Designing a minibinder against Immunity protein 35

The starting design is an 82-residue minibinder set against Immunity protein 35 from Thermomonosporaceae, of which the sequence here may be a single domain.

Target: MMRWADITGGAMGTQASTMQVELEERRARLLRLRYELRRLGLRVRVRKPRNGRWCLRIRHNGWSETVLCAGADGVYAYVTAHGRLLGTTAEPRYVAQLLLWMVERRRR

Starting binder: MSRRSRRLVRRLRRRLERLARRLPRREFLEEAERLMAEYARKFSGKVSPEDISISITGSLLHLKVPGSPDGEIYFPIDFPEQ

The predicted pose of the binder on its target:
Amino acid sequence: MMRWADITGGAMGTQASTMQVELEERRARLLRLRYELRRLGLRVRVRKPRNGRWCLRIRHNGWSETVLCAGADGVYAYVTAHGRLLGTTAEPRYVAQLLLWMVERRRR
Amino acid sequence: MSRRSRRLVRRLRRRLERLARRLPRREFLEEAERLMAEYARKFSGKVSPEDISISITGSLLHLKVPGSPDGEIYFPIDFPEQ
Repeated sequence: MMRWADITGGAMGTQASTMQVELEERRARLLRLRYELRRLGLRVRVRKPRNGRWCLRIRHNGWSETVLCAGADGVYAYVTAHGRLLGTTAEPRYVAQLLLWMVERRRR
Repeated sequence: MSRRSRRLVRRLRRRLERLARRLPRREFLEEAERLMAEYARKFSGKVSPEDISISITGSLLHLKVPGSPDGEIYFPIDFPEQ
């Protein structure tokens, strides 16, 4: 089994700096989605709970939906907290429109 | 499929998330196999998956429970660093 230091390679940072990069990449992609959702008129916040992951929360007419970002190496996806794959983070406009459609169906 | 099956999938997901917080990836996969075998018995006859399966790409886990309408879910998973 390779040691952690062997895995981090030549651009040698600490373990924390590698995780910091991934956390920042996930956050940035949720912020892009927030922008698109707000342009569609949805009330949206991005936050990281104390012991949790960056997440995006939509509130609409008493309903809420939570979106997470997962992935690695520049390839990331949006998923709902219940486990639905929404799409690639390369297409935040498409994902935002899908989310709008989903929350509007839940209104009645 | 059934409400019982959806609850079992959610419980399995929560158990997998708890395992991942404690175990590095390789040990997680070993324990996850035991956990999935335990849960396969709980789907007795109502949803009869031959095998429950997982696959992990980066930090994305794909959980698949054959025969369940809500048995294919995706969720983030991060392992403790070695």

The binder lays its third strand along the target. In that strand, Ile73 rests on target Gly83, Tyr74 pairs backbone to backbone with the same glycine while leaning on target Leu85, and Pro76 sits among target Arg53, Leu68, Ala70 and Val79. Binder Leu60 also meets target Ala70, and binder Arg13, Ser59 and Asp78 add polar contacts. All structures and binding effects here come from computation rather than measurement. Each round alters the best design so far, called the parent.

Round 1. R13E replaces an arginine in the binder's first helix that hydrogen-bonds to the backbone of target Ala81. By the model's reckoning, the variant is a far weaker binder than the parent, and it is set aside. No reliable pose emerges. Glutamate cannot donate a hydrogen bond as arginine does, and it reverses the charge, so either change may be responsible.

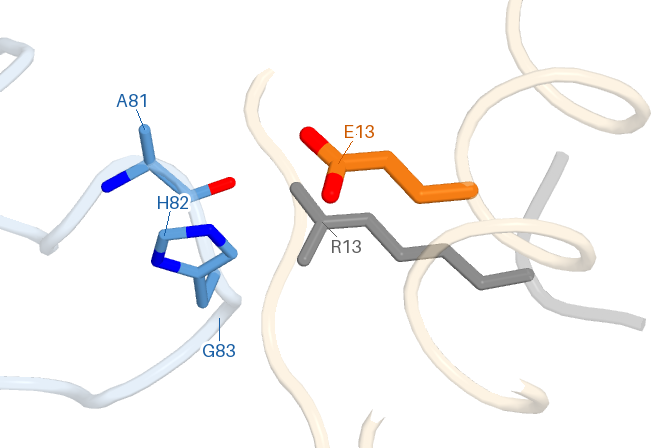
R13E beside target Ala81, His82 and Gly83, with the old side chain gray, the new one orange and the target's residues blue. Throughout, dashed lines are the polar contacts of just the one model drawn; the description keeps to bonds found in a majority of the models.

Round 2. R26V changes the binder's own Arg26, which lies in the second helix and has no stable contact with the target. The substitution hurts predicted binding, so the parent stays. Valine makes no lasting contact either, and the interface does not explain the loss.

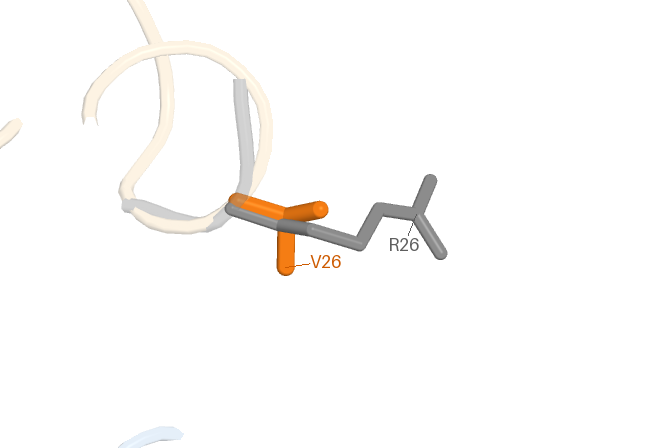
R26V on the binder, with no target residue near enough to draw.

Round 3. I73M exchanges the third-strand isoleucine resting on target Gly83 for a flexible, unbranched methionine. Following the substitution, the modelled complex shows essentially unchanged binding, and the parent is retained. Methionine only grazes target His82 and Gly83, which suggests that the exact shape of isoleucine is dispensable.

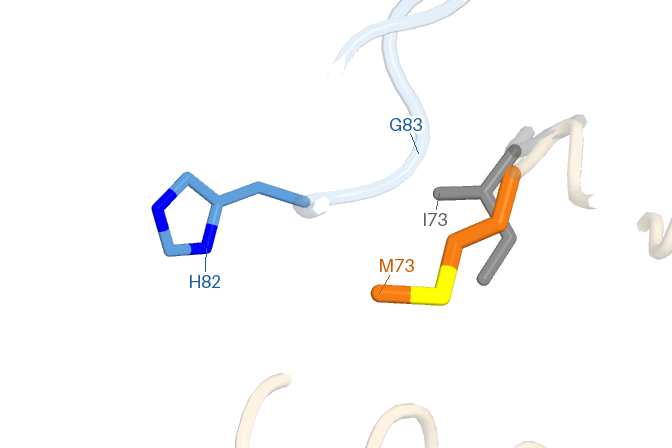
I73M next to target His82 and Gly83.

Round 4. S59F puts an aromatic ring in place of a loop serine that hydrogen-bonds to target Arg26 and the backbone of target Gly71. The computed effect is strongly unfavorable for binding, and the substitution is dropped. The variant cannot be placed with confidence. Phenylalanine lacks the hydroxyl and is probably too bulky for a site so near the target's backbone.

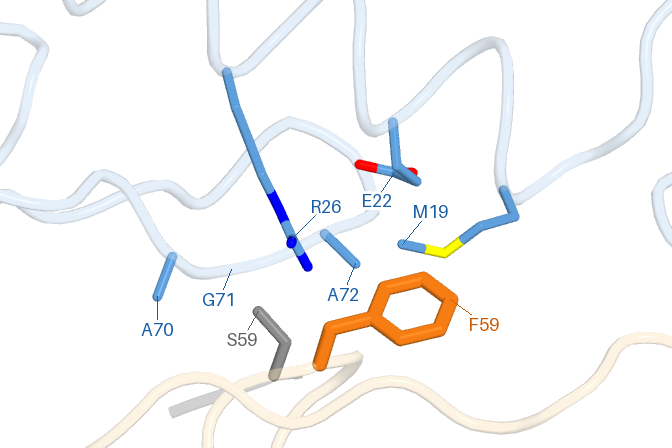
S59F among target Met19, Glu22, Arg26, Ala70, Gly71 and Ala72.

Round 5. R13L and D78W come together, removing the arginine bonded to target Ala81 and a loop aspartate that forms salt bridges with target Arg26 and Arg53. This pair in the binding region is predicted to disfavor binding and is not kept. The binder shifts, with Leu13 against target His82 and Trp78 against target Met19, Glu22 and Arg26. Binder Val9 also reaches His82, and binder Glu17 pairs with target Arg53, but binder Pro76 leaves target Val79, and binder Arg6 nears the like charge of target Arg106. The new packing may not repay the lost polar bonds, though neither substitution can be blamed alone.

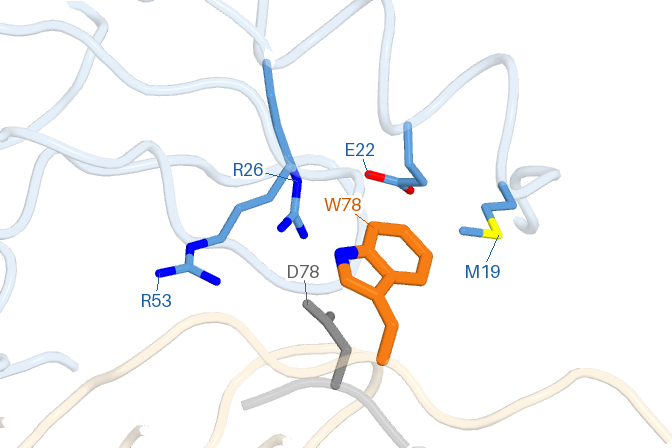
D78W with target Met19, Glu22, Arg26 and Arg53.

Round 6. R26L returns to the second-helix arginine, which has no steady partner on the target. The model rates this variant a weaker binder than the parent, which stays. Leucine finds no partner either. Since leucine suits helices well, valine's poor helix propensity cannot account for both results here. The arginine may support the binder's fold or charge balance, but the contacts offer no answer.

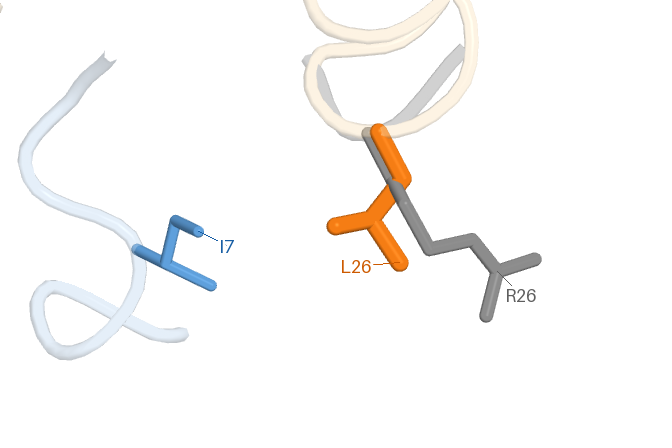
R26L on the binder, shown with target Ile7.

Round 7. Y74M replaces the third-strand tyrosine that shares a backbone hydrogen bond with target Gly83 and lies against target Leu85. When binding is computed, the substitution hurts it badly and is discarded. No trustworthy pose is found. Methionine has the same backbone groups, so the likely loss is the broad ring, whose packing may hold the strand in position.

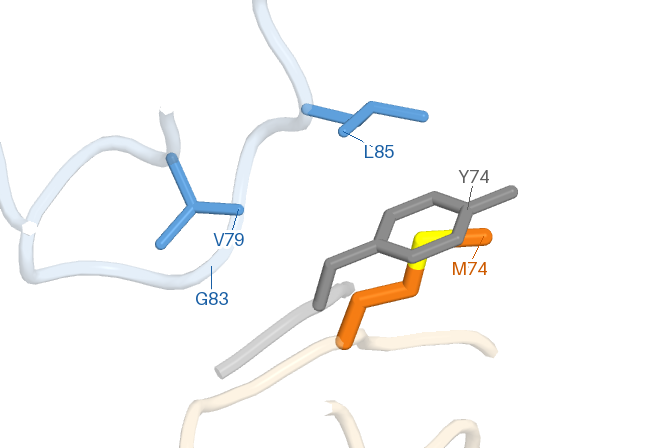
Y74M near target Val79, Gly83 and Leu85.

Round 8. I77E introduces an acid at a loop isoleucine that only brushes target Arg53. After this substitution, the complex shows severely impaired predicted binding, and the parent stands. There is no dependable pose to inspect, and so light a contact hardly explains the result. The isoleucine may instead brace the binder's own structure between Pro76 and Asp78.

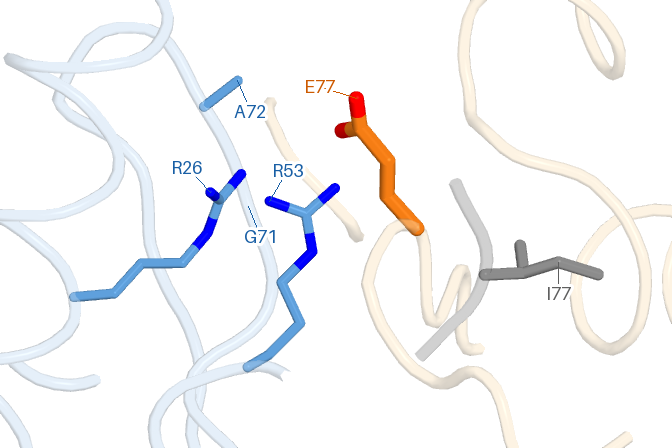
I77E with target Arg26, Arg53, Gly71 and Ala72.

Round 9. Y74V puts a small, strand-favoring residue in place of the tyrosine that meets target Gly83 and Leu85. The expected effect on binding is highly unfavorable, so tyrosine remains. The variant's placement is uncertain. Taken with methionine, valine suggests that neither hydrophobicity nor strand preference is enough here without the size and shape of tyrosine.

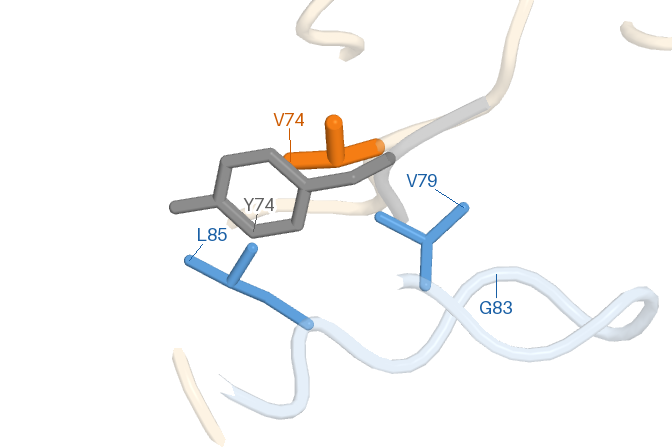
Y74V near target Val79, Gly83 and Leu85.

Round 10. E17D shortens an acid in the first helix, and T57S removes a methyl group in the first strand. Neither original residue holds a steady target contact in the parent. Together the substitutions favor binding in the model, and the variant becomes the parent. The pose shifts, and Asp17 forms a salt bridge with target Arg53, while Ser57 has no stable partner. Binder Met1 and Arg6 settle against target His82, with Arg6 also hydrogen-bonding to it, and binder Ile73 loosens from target Gly83. The salt bridge is a plausible cause, but the substitutions are never tested separately.

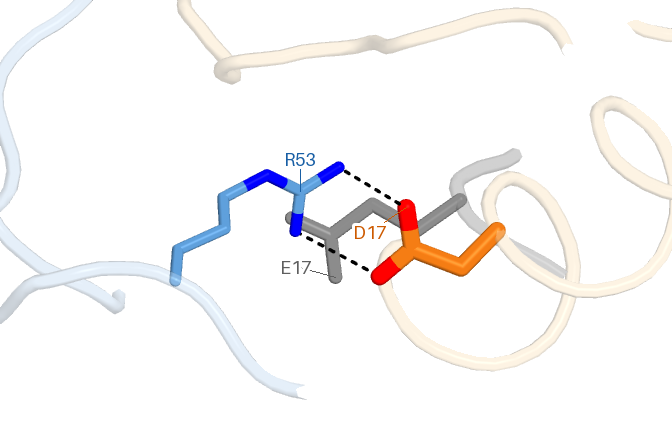
E17D beside target Arg53.

Round 11. I73F places a ring where the third-strand isoleucine now only skims target Gly83. By the model's estimate, the variant is a stronger binder than the parent and takes its place, carrying E17D and T57S along. Phe73 restores packing against that glycine. Because glycine has no side chain, it probably offers an exposed stretch of backbone that a flat ring can cover well.

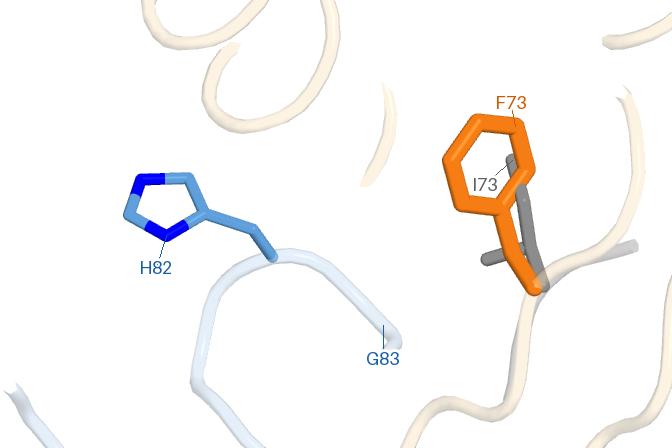
I73F next to target His82 and Gly83.

Round 12. L19A trims a first-helix leucine that has no lasting contact with the target. The substitution neither helps nor hurts computed binding appreciably, and it is not carried forward. Alanine also stays out of the interface, and it presumably maintains the helix well enough.

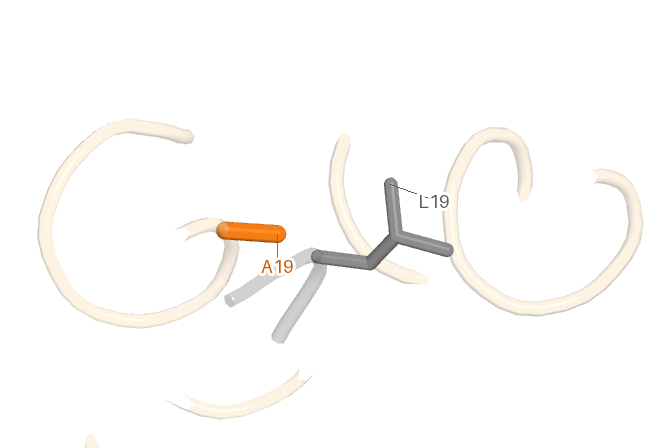
L19A on the binder, with no target residue near enough to draw.

Round 13. F75N makes a polar residue of a third-strand phenylalanine lying on target Gly83, while D78E lengthens the aspartate that bridges target Arg26 and Arg53. With both in place, the modelled complex shows greatly impaired binding, and the pair is rejected. No convincing pose remains. Losing the ring may undo packing, and the longer acid may fit the arginines poorly, but these effects cannot be separated.

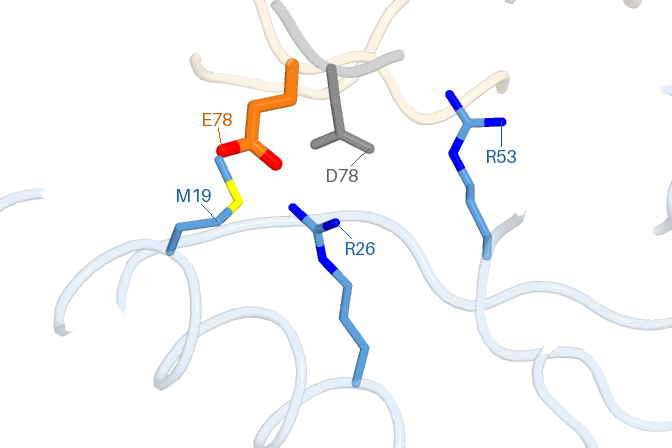
D78E with target Met19, Arg26 and Arg53.

Round 14. P76Y replaces the proline that nestles among target Arg53, Leu68, Ala70 and Val79 and whose backbone hydrogen-bonds to that arginine. The predicted effect is very unfavorable for binding, so proline stays. The model gives no assured placement for the variant. A hollow that suits a compact proline probably has no room for tyrosine, and the backbone also loses a constraint on its shape.

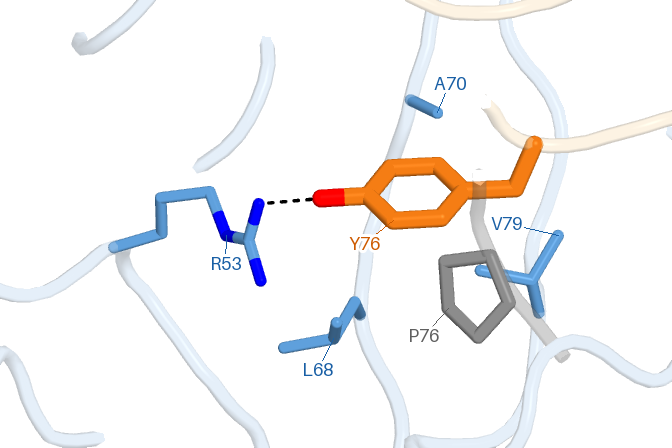
P76Y among target Arg53, Leu68, Ala70 and Val79.

Round 15. E81T removes a charge from the loop near the binder's C terminus, where glutamate has no regular target partner. The substitution has a roughly neutral influence on predicted binding, and the parent is kept. Threonine gains no steady contact, consistent with a position that contributes little to the interface.

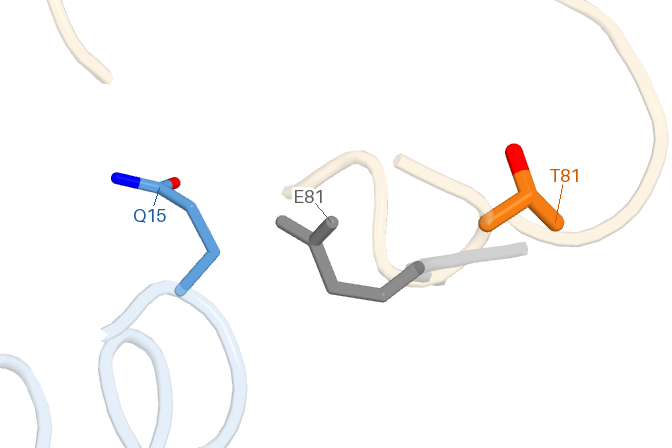
E81T shown with target Gln15.

Round 16. F73V shrinks the ring covering target Gly83, and D78E extends the acid paired with target Arg26 and Arg53. The model judges the variant a much weaker binder than the parent, which is retained. Its pose is unresolved. Valine may be too short to reach the glycine. Both variants containing D78E fare badly, which casts suspicion on the longer acid, but each also loses an aromatic ring.

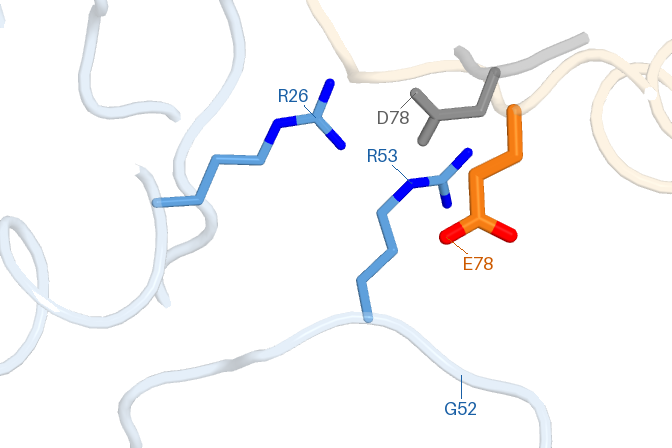
D78E with target Arg26, Gly52 and Arg53.

Round 17. S59V and F73V replace the serine bonded to target Arg26 and Gly71 and the phenylalanine resting on target Gly83. In the calculation, the pair hurts binding severely and is not adopted. No reliable arrangement is found. Like phenylalanine earlier, valine at position 59 lacks the hydroxyl, a likely cost, although the loss of the Phe73 ring may contribute as well.

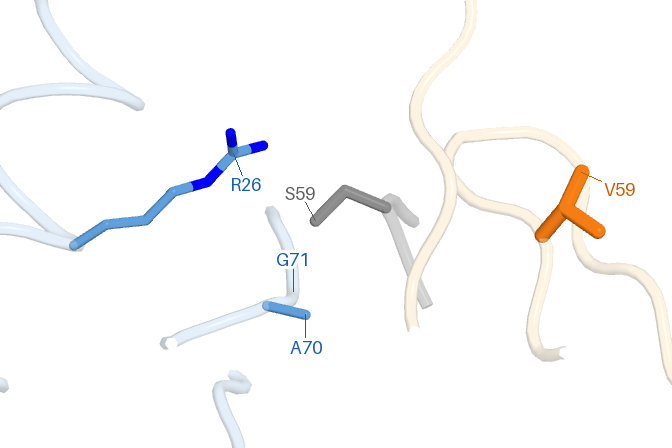
S59V near target Arg26, Ala70 and Gly71.

The best design overall comes from round 11. It carries E17D, T57S and I73F, has a confidently modelled interface, and is predicted to bind far better than the starting design.

Final binder: MSRRSRRLVRRLRRRLDRLARRLPRREFLEEAERLMAEYARKFSGKVSPEDISISISGSLLHLKVPGSPDGEFYFPIDFPEQ

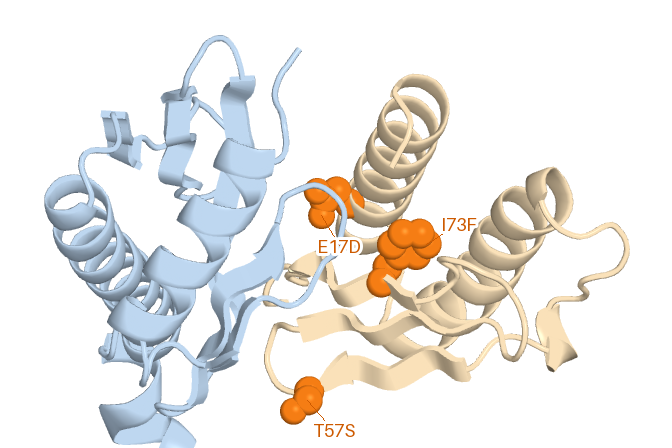
The whole final complex, with the target pale blue, the binder pale orange and the side chains changed by E17D, T57S and I73F as orange spheres.

The predictions favor a binder whose third strand covers target Gly83 and Leu85 with aromatic residues: Phe73, Tyr74 and Phe75. The evidence is most direct at 73 and 74, where single substitutions isolate the effect. Further along, compact Pro76 suits the patch formed by target Leu68, Ala70 and Val79, with binder Leu60 alongside. Binder Met1 and Val9 add packing on target His82, though they and Leu60 are never varied.

Around this core, the predictions favor well-placed polar groups. Binder Asp78 meets target Arg26 and Arg53, binder Asp17 also meets Arg53, the small Ser59 bonds to target Arg26 and Gly71, and binder Arg13 reaches the backbone of target Ala81. Binder positions 19 and 81 tolerate the substitutions tried, whereas binder Arg26 and Ile77 are best kept despite having little or no target contact. For predicted binding, the changes to avoid are glutamate at 13 or 77, a bulky ring at 59 or 76, and loss of the ring at 74. Replacing Asp78, putting valine at 59 or 73, or making position 75 polar also looks risky, although that evidence comes only from paired substitutions.